# Designing a minibinder for a bacterial dTTP/UTP pyrophosphatase

On this bacterial dTTP/UTP pyrophosphatase, the binder covers an exposed β-strand and parts of the neighboring helices, a surface with hydrophobic side chains in the middle and charged ones around them. No binder here has been made or assayed; all structures and outcomes are computed.

Target sequence: MILASKSPRRKALLEELKWEFLVVEANIDEDRPAHLVKKEHAEYLSIKKAAAILIDSERDIVVAADTVVYLGESHLGKPENLPEARTMLNSLSGKRHEVITGVTMRTLRRTITFSCVTEVQFAILSKDDIETYIEEYNPYDKAGSYGIQELITPDGERIGPLKIDKVVGSYTNVMGLPINELQGEMKGFSIPK

Starting binder, 63 residues: MKYWSKFYVGGQNYTLEVDEEEVEIYNKDEDRFKEIAAEALKAFFGPDVDFKSISNISFEEIQ

This is the structural model for those sequences.
């Protein structure tokens, strides 16, 4: 199995499944057709990442993922600087947004893709809490300018300065890989090793 | 010519790469196409899927 991602979070999540895998970086141009939004955006990029990995054995399976954040119809990427991170977090304050991960599995013979959506709702965030979060956690590598693992536990316990009021869906999907869905919680199926 | 086939099963939407012959199979016998989709899911995930539970099948040409 080949994980087509350099994300430490995706690697750690896949390791929890006890899968044996190699990490291969998929360097792709992340441009997309403008009409591809939300699920289609994430799925498109995950397909593109999987397709960039060279495989030559019928036993090779590539796993690729791409995670996007949407506030309504607006895509929130990774912030380039402090003002942009501040603006993103202010826009998310008191609102629901969607975190969407596309996952693609590819062999020499076939490609299959699915996506997973989690809704996250922030409480109204104070200016001081936003500044504290950005300064302490440096969220410039994260879509939407935040990491859920720094703010709330899977059990819903608050652990960070930005209060999350509600999470609907997979917690690990927000971290970047929906491991339960990838395990196929379809009645106890086995994950290839 | 290749297509993306979208379908729903087991609480999840999937998109599978198929060829023109497989689209023609669907047009003649939807259940036979569902068997092909179920075989693809098995190849990636391992467990058998009841092909009759596959629904909402559509196709889009890959550019």
């Amino acid at each position: 199995m080949i994980l087509a991602s350099k994300s430490p979070r995706r690697k750690a999540l896949l390791e929890e499944l006890k899968w044996e895998f190699l990490v291969v970086e998929a360097n792709i141009d992340e441009d997309r057709p403008a009409h591809l939004v939300k699920k289609e955006h994430a799925e498109y990029l995950s397909i593109k990442k999987a397709a960039a990995i060279l495989i030559d054995s019928e036993r090779d399976i590539v796993v690729a993922a791409d995670t996007v954040v949407y506030l309504g119809e607006s895509h929130l990427g990774k912030p380039e600087n402090l003002p942009e991170a501040r603006t993103m977090l202010n826009s998310l304050s008191g609102k629901r947004h969607e975190v969407i991960t596309g996952v693609t599995m590819r062999t020499l013979r076939r490609t299959i893709t699915f996506s997973c959506v989690t809704e996250v709702q922030f409480a109204i965030l104070s200016k001081d809490d936003i500044e504290t979060y950005i300064e302490e956690y440096n969220p410039y590598d994260k879509a939407g300018s935040y990491g859920i693992q720094e703010l709330i536990t899977p059990d819903g316990e608050r652990i960070g300065p930005l209060k999350i009021d509600k999470v609907v869906g997979s917690y690990t999907n927000v971290m970047g890989l929906p491991i339960n869905e990838l395990q196929g919680e379809m009645k106890g199926f086995s994950i290839p090793k | 010519m290749k297509y993306w086939s979208k379908f729903y099963v087991g609480g999840q939407n999937y998109t599978l790469e198929v060829d023109e012959e497989e689209v023609e199979i669907y047009n003649k016998d939807e259940d036979r196409f569902k068997e092909i989709a179920a075989e693809a899911l098995k190849a990636f995930f391992g467990p058998d899927v009841d092909f009759k539970s596959i629904s909402n099948i559509s196709f889009e040409e890959i550019q």

The binder's second strand pairs with the target through backbone hydrogen bonds, from Thr15 to target Thr113 and from Glu17 to target Thr111. Its second helix lies against the adjoining surface. Each round alters the parent sequence, meaning the best design so far.

## Round 1: Lys6Asp/Leu16Glu

Q: What does Lys6Asp/Leu16Glu do in the binder's first and second strands?

A: It is predicted to weaken binding greatly, and the parent sequence stays. Originally, Lys6 forms a salt bridge with target Glu40, and Leu16 rests on target Ile112. The variant cannot be placed reliably. Charge repulsion at position 6 and lost hydrophobic contact at position 16 are both plausible causes.

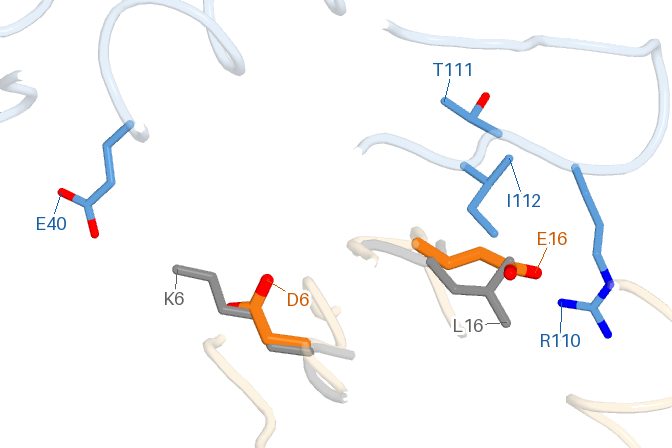
Lys6Asp/Leu16Glu, with old side chains gray, new ones orange, and target Glu40, Arg110, Thr111 and Ile112 blue. These views use one predicted model apiece and draw its polar contacts as dashes; the discussion ignores those that don't recur across predictions.

## Round 2: Pro47Arg

Q: How does Pro47Arg, in the loop after the binder's second helix, fare?

A: The calculation strongly favors it, and it enters the parent sequence. Pro47 lies against target Phe189, whereas Arg47 only grazes target Gly184. Elsewhere, binder Glu17 gains a hydrogen bond to the backbone of target Thr111, and binder Leu41 leaves target Ile112. These contacts hardly explain so large a gain; removing proline may let the loop settle better.

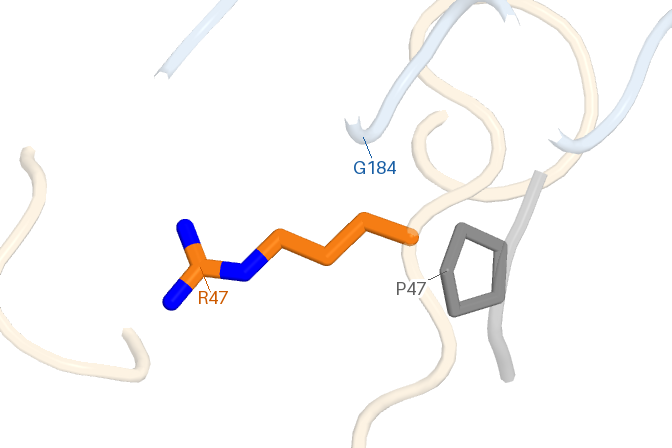
Pro47Arg beside target Gly184.

## Round 3: Glu22Thr/Phe44Leu

Q: Does Glu22Thr/Phe44Leu, in the binder's first and second helices, help or hurt?

A: It is expected to hurt badly and is dropped. In the parent sequence, Glu22 forms a salt bridge with target Arg110, while Phe44 covers target Met105, Thr107, Arg110 and Ile112. No dependable arrangement emerges for the variant, perhaps because threonine lacks the charge or leucine lacks the broad ring.

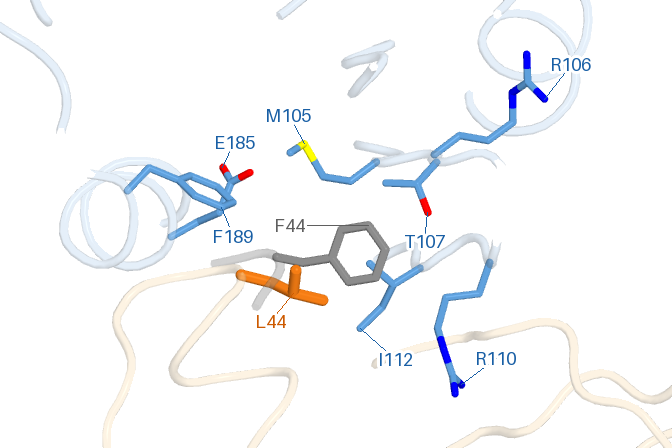
Phe44Leu among target Met105, Thr107, Arg110 and Ile112.

## Round 4: Tyr14Trp/Glu17Gln

Q: What follows from Tyr14Trp/Glu17Gln on the binder's pairing strand?

A: Predicted binding is sharply reduced, so neither replacement is kept. Tyr14 sits against target Ile112 and Phe114, and Glu17 hydrogen-bonds with target Arg110 and Thr111. The variant's position is uncertain. Tryptophan may be too bulky, or losing an acid near the target's arginine may matter.

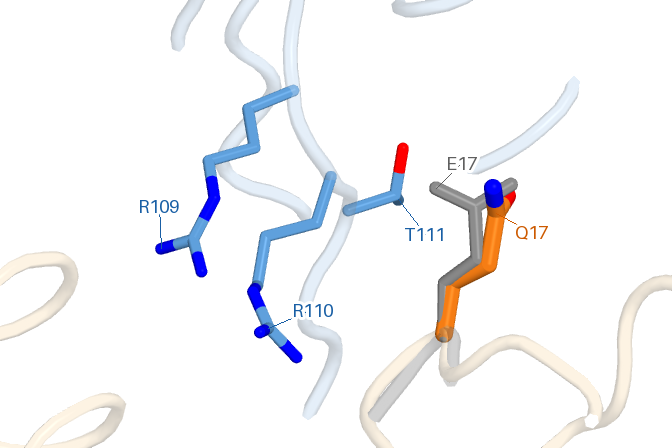
Glu17Gln alongside target Arg109, Arg110 and Thr111.

## Round 5: Tyr14His

Q: What is the effect of Tyr14His alone?

A: It is strongly disfavored by the calculation, and tyrosine stays. The modelled complex is too uncertain to assign new contacts. Histidine is smaller and more polar, so it probably covers the hydrophobic target residues Ile112 and Phe114 less well than tyrosine does.

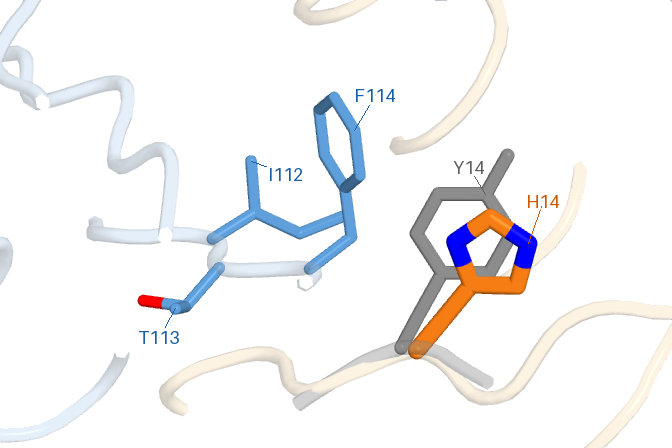
Tyr14His with target Ile112, Thr113 and Phe114.

## Round 6: Glu22Gln/Ala43Val

Q: How does the binder respond to Glu22Gln/Ala43Val in its helices?

A: The pair is predicted to be very damaging and is set aside. No trustworthy binding geometry results. Neutral glutamine cannot reproduce the salt bridge from Glu22 to target Arg110. Ala43 has no lasting target contact, but β-branched valine could unsettle its helix, so either replacement may be responsible.

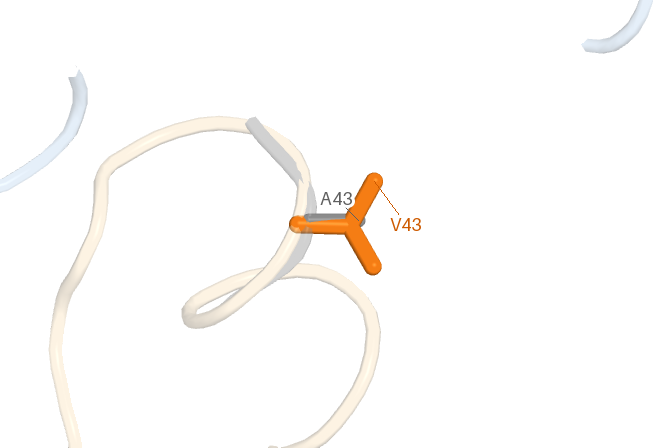
Ala43Val, with no target residue near enough to draw.

## Round 7: Glu17Asp/Phe44Tyr

Q: What comes of Glu17Asp/Phe44Tyr, which shortens an acid and adds a hydroxyl?

A: Predicted binding falls steeply, leaving the parent sequence unchanged. Asp17 preserves the hydrogen bonds of Glu17 and also leans on target Arg110. Tyr44 hydrogen-bonds to target Thr107 and reaches target Pro192, but gives up target Met105. The hydroxyl may draw the ring out of its hydrophobic seat, although the shorter acid could also contribute.

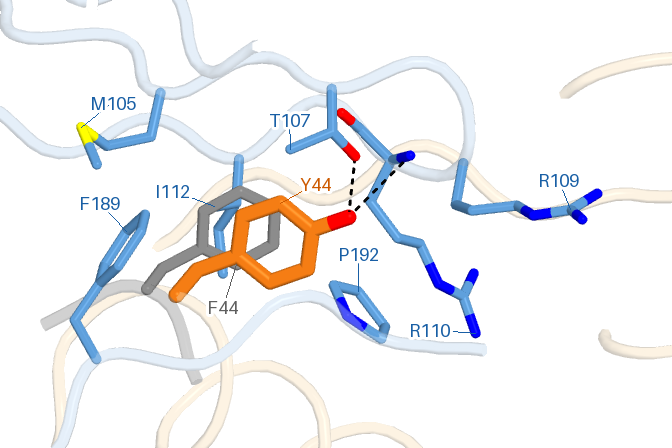
Phe44Tyr with target Met105, Thr107, Arg110, Ile112 and Pro192.

## Round 8: Phe44Val/Gly46Glu

Q: How is Phe44Val/Gly46Glu, where the binder's second helix meets the loop, expected to perform?

A: The calculation disfavors it heavily, and it is discarded. Val44 still meets target Met105, Arg110 and Ile112, but not Thr107. Gly46 brushes target Glu185 and Gly188, whereas Glu46 finds no stable partner. Binder Ala40 now touches target Arg110, while binder Glu17 loses part of its hold on target Arg110 and Thr111, suggesting a shift that reaches the paired strands.

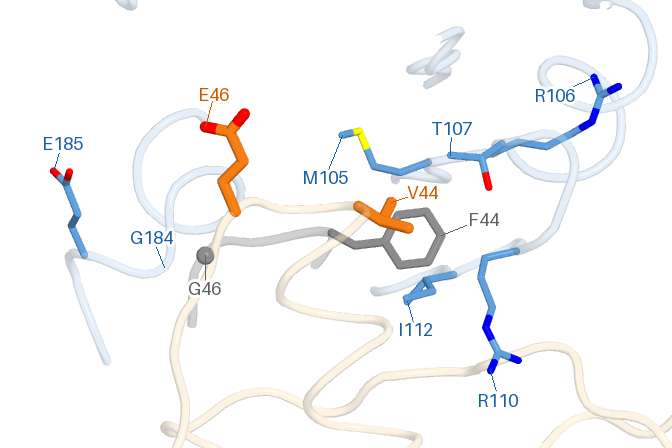
Phe44Val/Gly46Glu near target Met105, Thr107, Arg110, Ile112 and Glu185.

## Round 9: Trp4Leu/Phe45His

Q: What happens when Trp4Leu/Phe45His changes two of the binder's aromatic residues?

A: Binding is predicted to weaken markedly, so both original residues remain. Trp4, on the first strand, contacts target Ile47 and Thr111; Phe45, on the second helix, nestles among target Met105, Ile112 and Phe114. The variant has no convincing fit. Leucine may offer too little surface, or histidine may be too polar for that patch.

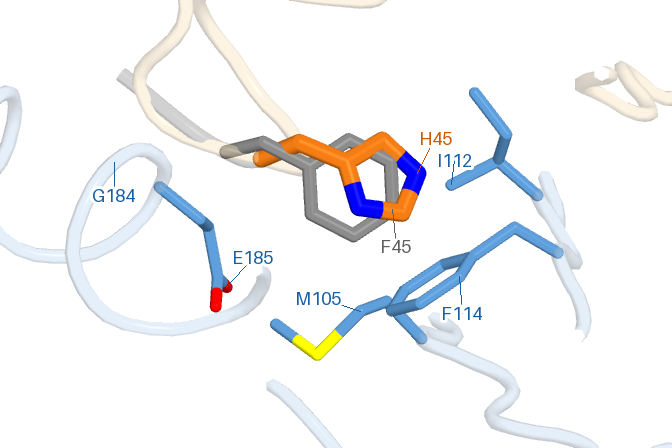
Phe45His facing target Met105, Ile112 and Phe114.

## Round 10: Glu22Met/Phe45Ile

Q: Where does Glu22Met/Phe45Ile leave predicted binding?

A: It is much reduced, and the variant is not retained. Its contacts cannot be assigned with confidence. Methionine removes the charge that pairs with target Arg110, and isoleucine, though hydrophobic, may not fill the ring's place by target Met105, Ile112 and Phe114.

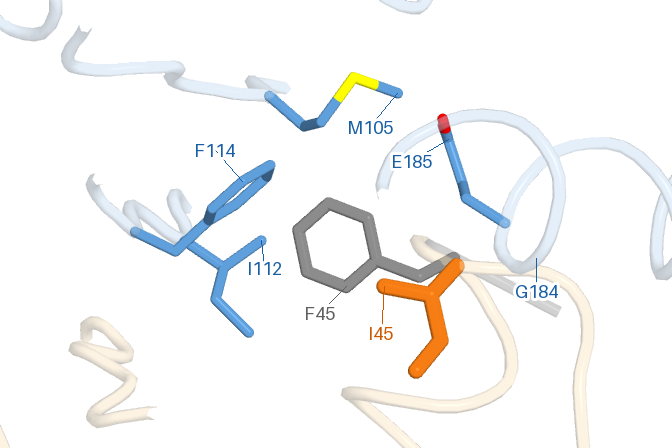
Phe45Ile next to target Met105, Ile112 and Phe114.

## Round 11: Phe44Lys

Q: What does the calculation make of Phe44Lys by itself?

A: This replacement is predicted to be highly damaging, and Phe44 stays. No reliable complex is obtained. The likely reason is that a flexible, positive chain replaces the ring lying on target Met105 and Ile112, and brings like charge close to target Arg110.

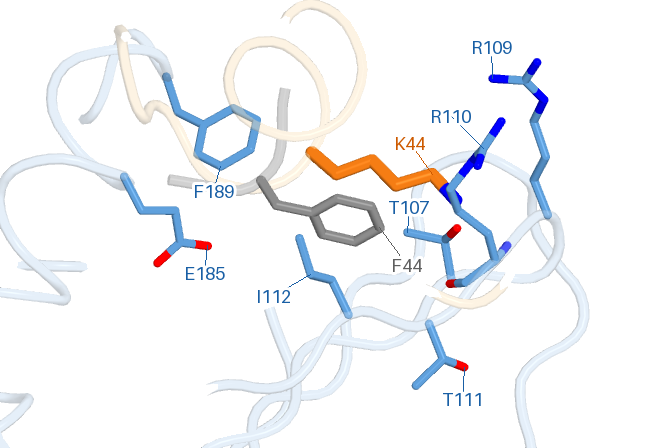
Phe44Lys amid target Thr107, Arg110 and Ile112.

## Round 12: Leu16Glu/Phe44Leu

Q: How does Leu16Glu/Phe44Leu compare with the parent sequence?

A: It is expected to hurt considerably and goes no further. Leu16 lies against target Arg110 and Ile112; Glu16 forms a salt bridge with the former and still touches the latter. Leu44 keeps target Met105 and Ile112 but loses Thr107 and Arg110. Binder Ala40 and Leu41 gain contacts, while binder Trp4 leaves target Thr111 and binder Glu17 loses some hydrogen bonding. The new salt bridge apparently cannot offset the losses.

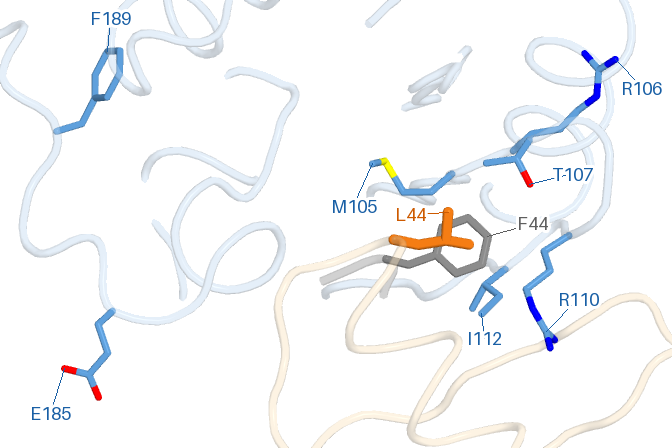
Phe44Leu with target Met105, Thr107, Arg110 and Ile112.

## Round 13: Val9Gly/Gln12Arg

Q: What results from Val9Gly/Gln12Arg in the binder's first and second strands?

A: Predicted binding is improved, and both replacements join the parent sequence. Like Gln12, Arg12 rests on target Phe114, but it adds a hydrogen bond to the backbone of target Ser115 and a salt bridge with target Glu181. Position 9 makes no persistent contact before or after. Arginine's reach and charge are the likelier explanation, though its effect is not isolated.

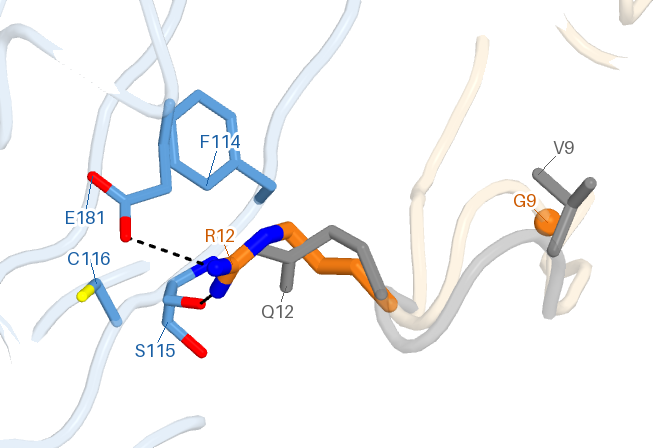
Val9Gly/Gln12Arg with target Phe114, Ser115, Cys116 and Glu181.

## Round 14: Met1Lys/Arg47Leu

Q: Does Met1Lys/Arg47Leu, at the binder's N-terminus and in its loop, help or hurt?

A: It is expected to help, and both replacements are carried forward. Neither Met1 nor Lys1 engages the target steadily. Leu47 settles against target Gly184, which Arg47 only skims. A nonpolar side chain may suit the backbone surface that glycine exposes, but a contribution from Lys1 cannot be excluded.

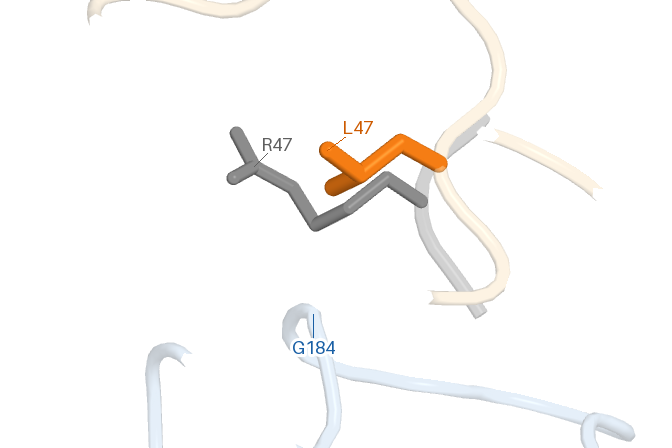
Arg47Leu beside target Gly184.

## Round 15: Glu22Arg/Leu47Phe

Q: What is the outcome of Glu22Arg/Leu47Phe?

A: The pair is strongly disfavored by the calculation, so the parent sequence stands. The variant's placement is unresolved. Arg22 puts a positive charge where Glu22 pairs with target Arg110, which probably causes repulsion. Phe47 might also be too large for leucine's spot on target Gly184.

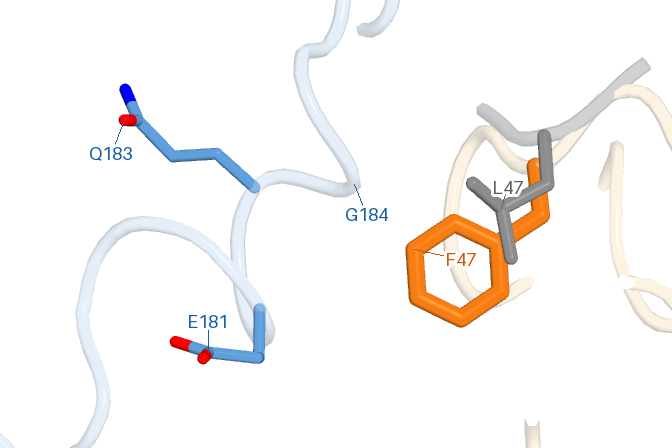
Leu47Phe near target Glu181, Gln183 and Gly184.

## Round 16: Leu16Gln

Q: How does Leu16Gln, on the binder's pairing strand, fare alone?

A: It is predicted to weaken binding severely, and leucine is kept. Leu16 lies against target Arg110 and Ile112, while the variant yields no credible docked structure. As with glutamate here, a polar group seems poorly suited to covering the target's isoleucine.

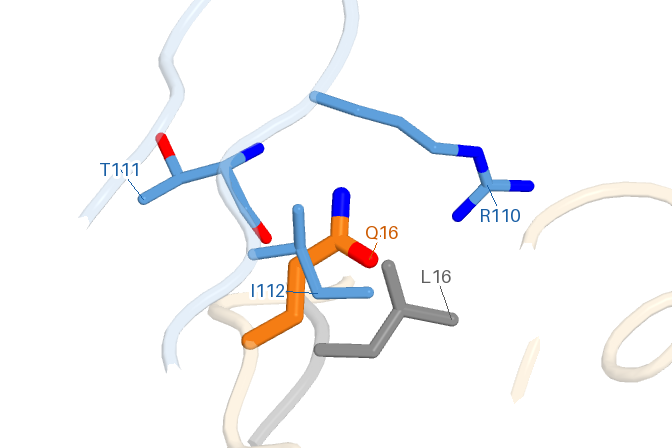
Leu16Gln alongside target Arg110, Thr111 and Ile112.

## The resulting design: Met1Lys/Val9Gly/Gln12Arg/Pro47Leu

The best design comes from round 14. Its interface is modelled with confidence, and its predicted binding is greatly improved over the start.

Final sequence: KKYWSKFYGGGRNYTLEVDEEEVEIYNKDEDRFKEIAAEALKAFFGLDVDFKSISNISFEEIQ

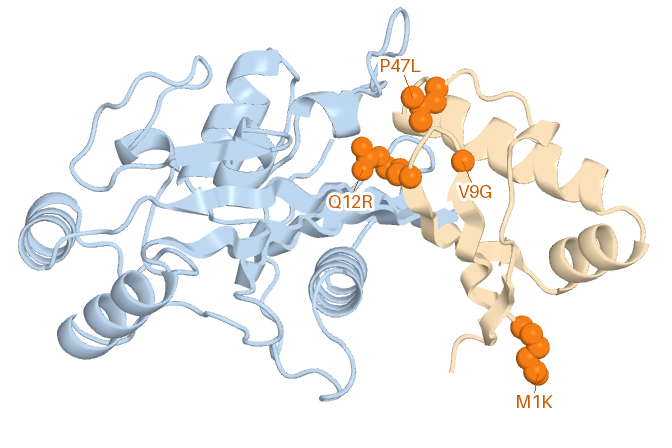
The whole final complex, with the target pale blue, the binder pale orange, and side chains that differ from the start as orange spheres.

## What this target wants from a binder

The predictions favor a strand that pairs with target Thr111 and Thr113 through binder positions 17 and 15, with hydrophobic cover over target Met105, Ile112 and Phe114. Binder Tyr14, Leu16, Phe44 and Phe45 supply that cover. Single replacements support a large aromatic ring at 14 and nonpolar side chains at 16 and 44, and every variant lacking Phe44 is disfavored. The case for binder Phe45, Trp4 and Glu17 rests on contacts and paired replacements.

Around this center, the calculation favors an acid at binder position 22 facing target Arg110, arginine at 12 near target Ser115 and Glu181, and leucine at 47 against target Gly184. These preferences also come from paired replacements; only the predicted benefit of exchanging Pro47 for arginine is isolated. In the final model, Arg12 keeps its hydrogen bond to target Ser115 and still touches target Glu181, though without the salt bridge.

The predictions argue against making the central side chains smaller or more polar, and against removing or reversing the charge at position 22. They also disfavor giving up central hydrophobic contact in exchange for a new hydrogen bond or salt bridge.